Researcher: The target is a nucleotidyltransferase domain-containing protein from Cytophagia.

Target sequence: MTDVQAIIELAKDKLVAVYHPLAIYLFGSYAWGEPNKYSDLDFMIIVNDEDELERPESYRGYEALFGLKMATDLLINRKSDFIKRSLHRSTLHYKIYKEGIKLYGDI

Starting minibinder: MRRFRFTLSREREGDRVRITVRDERGRSITVTAERDNPNQASQYAAIAIAMLIARELGVPLSSAPLGSFRELRRTLRAALEKGLSEVTVEVN

Every structure and binding outcome here is computed rather than measured. What does F69L in the binder do?

Modeller: Predicted affinity falls sharply. F69, in the second helix, rests against target Y59 and Y62, and with leucine no reliable complex emerges. These tyrosines probably need the broad face of an aromatic ring.

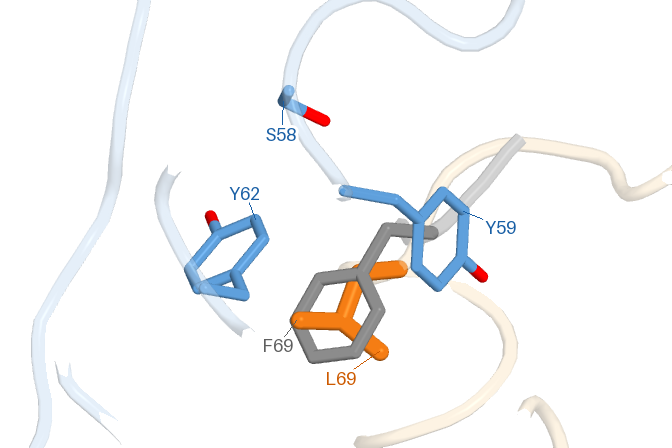
F69L near target Y59 and Y62, with the old side chain gray, the new one orange and target residues blue. These views use one predicted model apiece and draw its polar contacts as dashes; a bond that most other predictions lack is treated as absent in the text.

Researcher: What about L66M with L72F?

Modeller: Predicted affinity falls. Both leucines, in a loop and the second helix, contact target Y59. The variant's placement is uncertain, so neither substitution can be singled out.

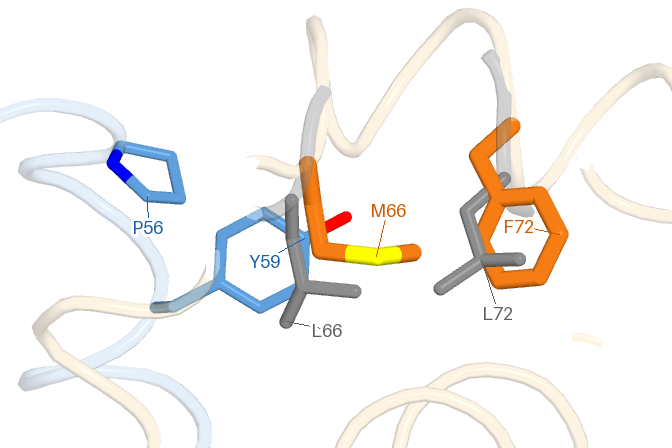
L66M and L72F beside target P56 and Y59.

Researcher: And Y44S, in the first helix?

Modeller: Predicted affinity rises substantially, making this the baseline. The tyrosine hydrogen-bonded to the backbone of target L68, whereas serine only grazes target F66. Binder Q40 also trades its backbone hydrogen bond with target K69 for packing. Lost bonds don't explain a gain, but the bulky ring may have fitted poorly.

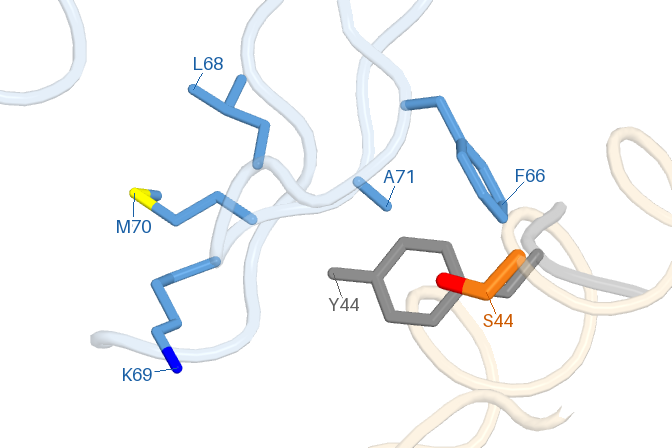
Y44S with target F66 and the loop from L68 to A71.

Researcher: How do A50L, M51T and S62P fare together?

Modeller: They bring a steep fall in predicted affinity. In the first helix, A50 met target Y59 and M51 met target F66, while loop residue S62 engaged target E54 and R60. No dependable pose remains. Crowding by leucine, threonine's shorter reach or proline's inability to donate a hydrogen bond could each contribute.

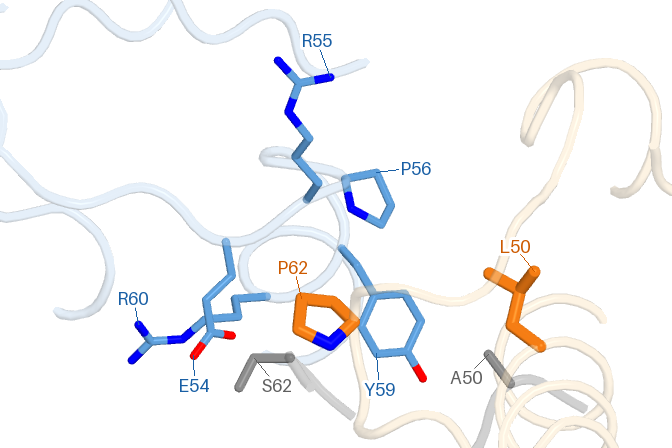
S62P and A50L near target E54, Y59 and R60.

Researcher: What comes of Q40Y, S44E and I47V, all in the first helix?

Modeller: Predicted affinity rises, and all three enter the baseline. Where glutamine leaned on target K69, tyrosine lies along target L68 to A71 and hydrogen-bonds to the L68 and K69 backbone. E44 reaches target F66 and bonds to the backbone of target G67. V47 keeps isoleucine's contacts with target Y62 and F66. Fuller engagement of the loop plausibly helps, though no substitution is isolated.

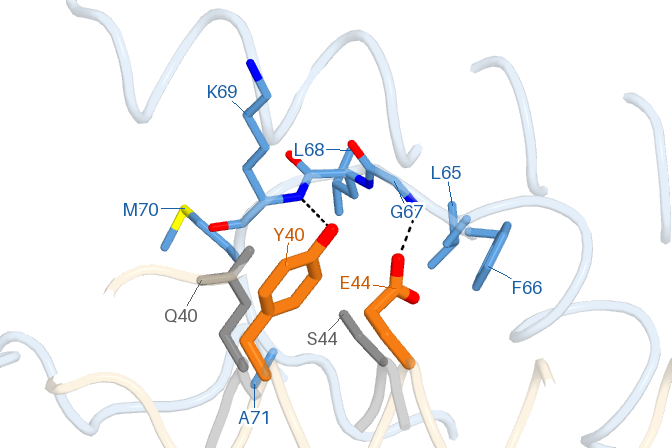
Q40Y and S44E along target L65 to A71.

Researcher: What happens with A50V, M51R and A78E?

Modeller: Predicted affinity falls. Valine still meets target Y59, arginine retains target F66 and forms a salt bridge with target E63, and position 78 stays off the interface. However, binder G67 loses its backbone hydrogen bond to target Y59, and binder I29 leaves target F66. Those losses may outweigh the new charge pair.

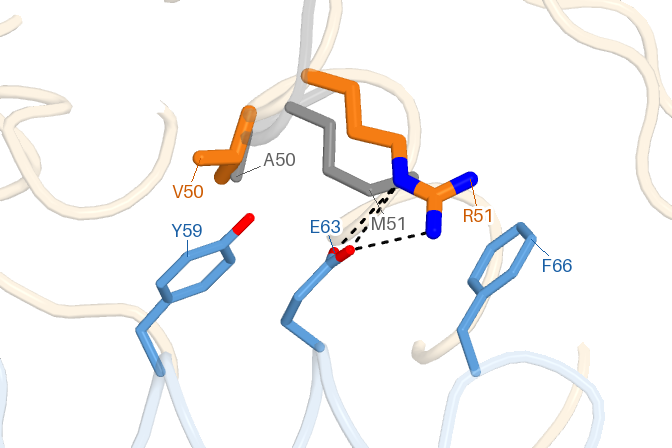
M51R and A50V with target Y59, E63 and F66.

Researcher: And M51R with G67S and T75R?

Modeller: Here predicted affinity falls a long way. R51 contacts target E63 and F66 as methionine did, without a salt bridge, and position 75 has no steady partner either way. S67 brushes target P56 but lacks glycine's bond to target Y59. The loop may need glycine's backbone freedom, though the blame could be shared.

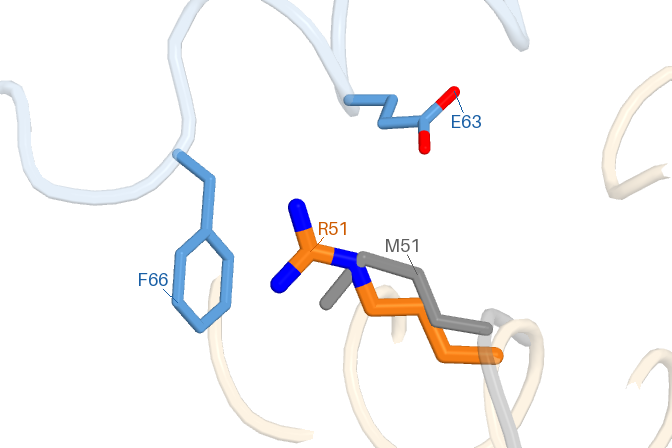
M51R beside target E63 and F66.

Researcher: What does A50V do alone?

Modeller: Predicted affinity falls heavily. Both residues touch target Y59, and binder R70 even gains a salt bridge with target D73, so the contacts offer no explanation. Branched valine may fit badly in a tight helical site.

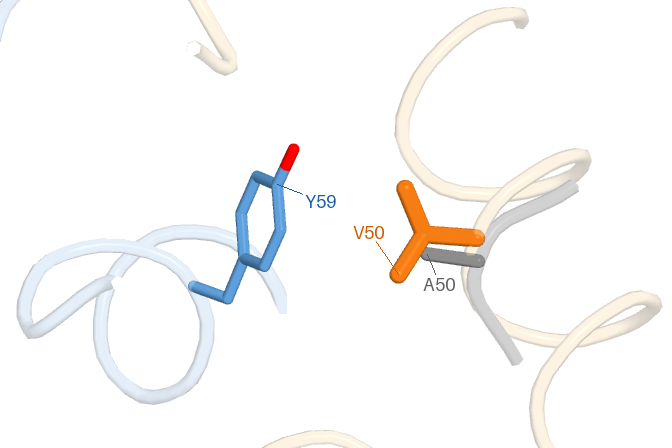
A50V next to target Y59.

Researcher: How about D36N with Q43H?

Modeller: Predicted affinity rises, and the baseline takes both. Loop residue 36 goes from skimming target Y38 to a backbone hydrogen bond with it. In the first helix, histidine keeps glutamine's contacts with target Y62 and A71 and its hydrogen bonds to target T72, while also nestling against that threonine. Binder R70 pairs with target D73 too. A ring that both packs and bonds seems suitable, but either substitution could be responsible.

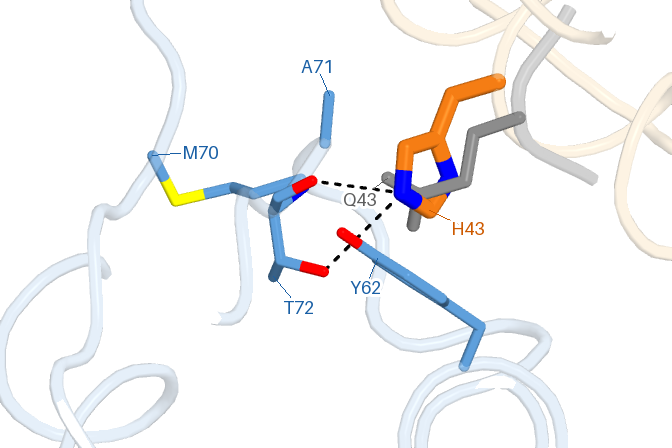
Q43H among target Y62, M70, A71 and T72.

Researcher: What follows from N36V, A48L and R73H?

Modeller: A large fall in predicted affinity. V36 loses the bond to target Y38, and H73, in the second helix, loses arginine's salt bridge with target D40. Leucine at 48, in the first helix, still touches target F66, but binder strand residues I29 and V31 no longer do. Both polar losses and crowding may count.

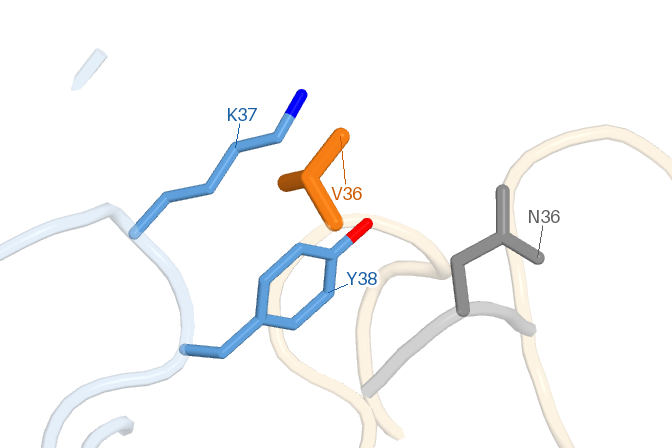
N36V near target K37 and Y38, with the old binder laid onto the new pose.

Researcher: And L72K?

Modeller: Predicted affinity holds about steady, so L72 stays. Either side chain makes only glancing contact with target Y59, suggesting this position now contributes little.

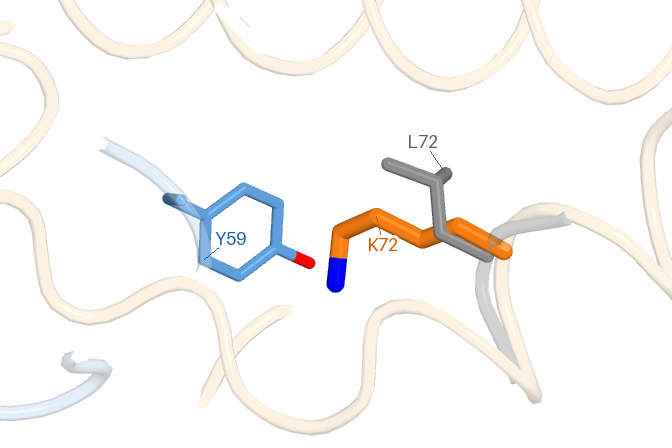
L72K beside target Y59.

Researcher: What about R70K, also in the second helix?

Modeller: Predicted affinity is essentially unchanged, and the baseline keeps arginine. Lysine preserves the salt bridge with target D73, so either positive side chain appears to serve.

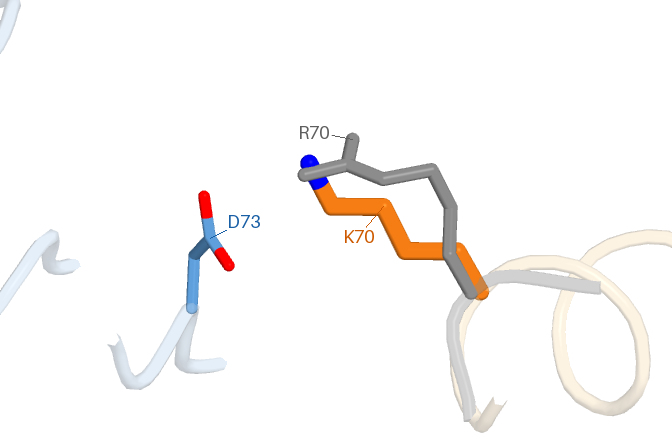
R70K with target D73.

Researcher: How does H43E fare?

Modeller: Predicted affinity falls. Glutamate keeps the hydrogen bonds to target T72 but loses the ring's packing there. Binder R73 also loses its salt bridge with target D40, and binder N39 its bond to target Y38. Hydrogen bonding alone seems insufficient at 43, and a negative charge may be unwelcome.

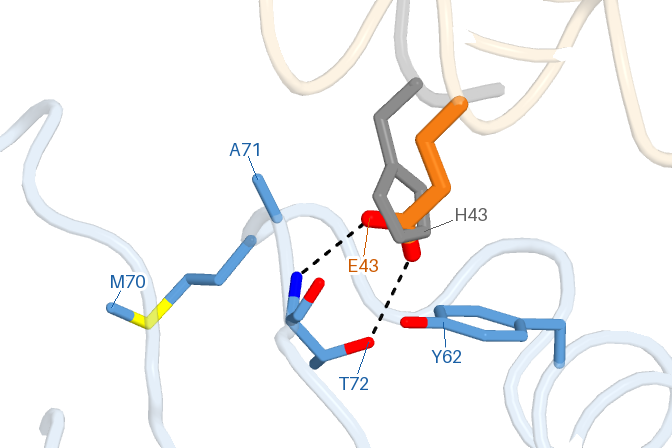
H43E with target Y62, M70, A71 and T72.

Researcher: And Y40G with L61M?

Modeller: Predicted affinity falls. Glycine gives up tyrosine's packing against target K69 and M70 and the bond to the K69 backbone, and scarcely reaches target A71. In its loop, M61 retains leucine's contacts with target Y59 and E63. The missing ring is the likelier cause, and glycine can also destabilize a helix.

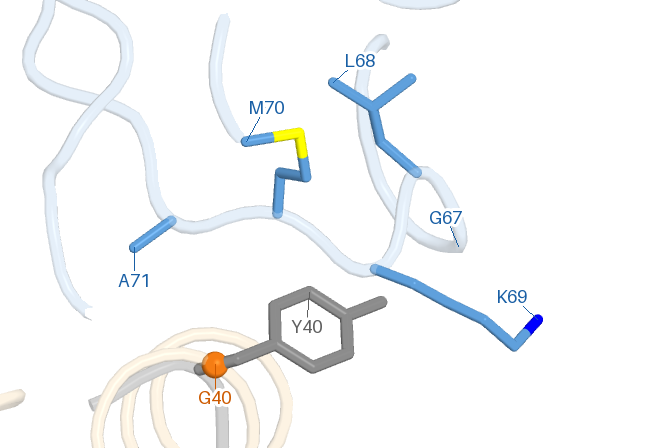
Y40G along target G67 to A71.

Researcher: What do A48R and S68A do?

Modeller: Predicted affinity falls sharply, and the binder shifts position. Loop residue 68 loses its faint contact with target P56 and Y59. Arginine still meets target F66, but binder I29 and V31 lose it, as in the variant containing A48L. That recurrence suggests a large residue at 48 pushes the strand away from F66.

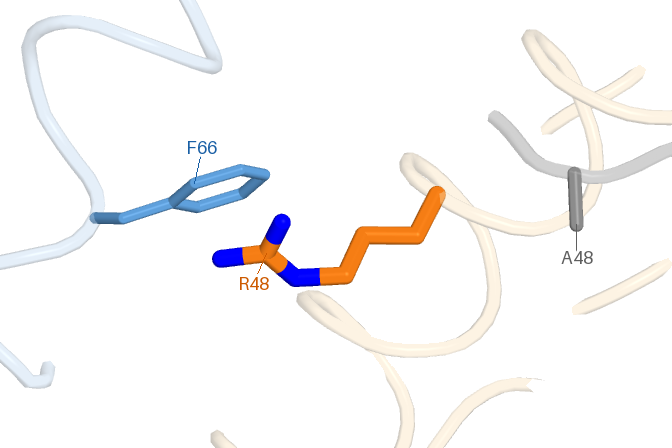
A48R beside target F66, with the old binder laid onto the new pose.

Researcher: What about H43L with V47I?

Modeller: Predicted affinity falls. Leucine keeps target Y62 and A71 but cannot hydrogen-bond through its side chain, and contact with target T72 disappears. Binder N39 also loses its bond to target Y38. Isoleucine contacts target Y62 and F66 as valine did, which points toward position 43 without proving it.

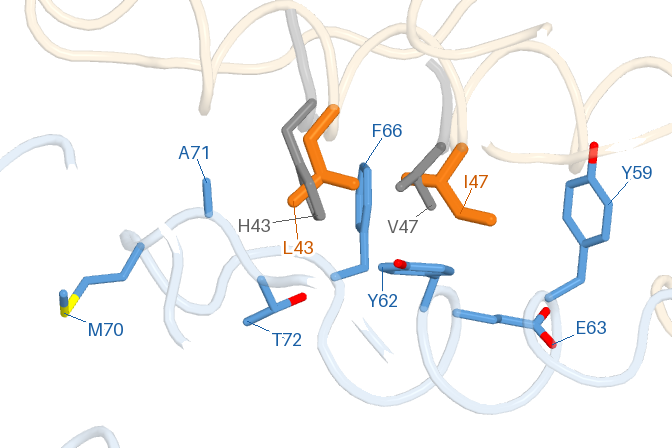
H43L and V47I with target Y62, F66 and T72.

Researcher: Which design is best overall?

Modeller: The one carrying D36N, Q40Y, Q43H, Y44E and I47V. Its predicted affinity is far above the start's, and its interface is modelled with confidence.

Final sequence: MRRFRFTLSREREGDRVRITVRDERGRSITVTAERNNPNYASHEAAVAIAMLIARELGVPLSSAPLGSFRELRRTLRAALEKGLSEVTVEVN

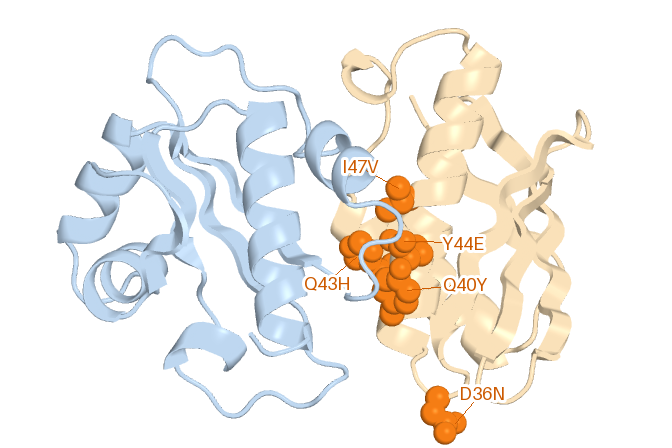
The whole final complex, with the target pale blue, the binder pale orange and side chains that differ from the start as orange spheres.

Researcher: What does this target want from a binder?

Modeller: The predictions favor close nonpolar cover over target Y59, Y62 and F66. Binder F69 supplies a ring against the tyrosines, supported by small A50 and the backbone of G67 at target Y59. Binder I29, V31, V47, A48 and M51 surround target F66.

Around that core, they favor side chains that both pack and hydrogen-bond: binder Y40 and E44 along the target's F66 to M70 loop, and H43 at target T72. Binder N36 and N39 bond to target Y38, while R73 and a positive residue at 70 pair with target D40 and D73.

The clearest substitutions to avoid are F69L, A50V, H43E and a return to tyrosine at 44. Combined variants also argue against bulk at binder position 48, replacing G67, removing the ring at 40, a purely nonpolar side chain at 43 and shortening R73.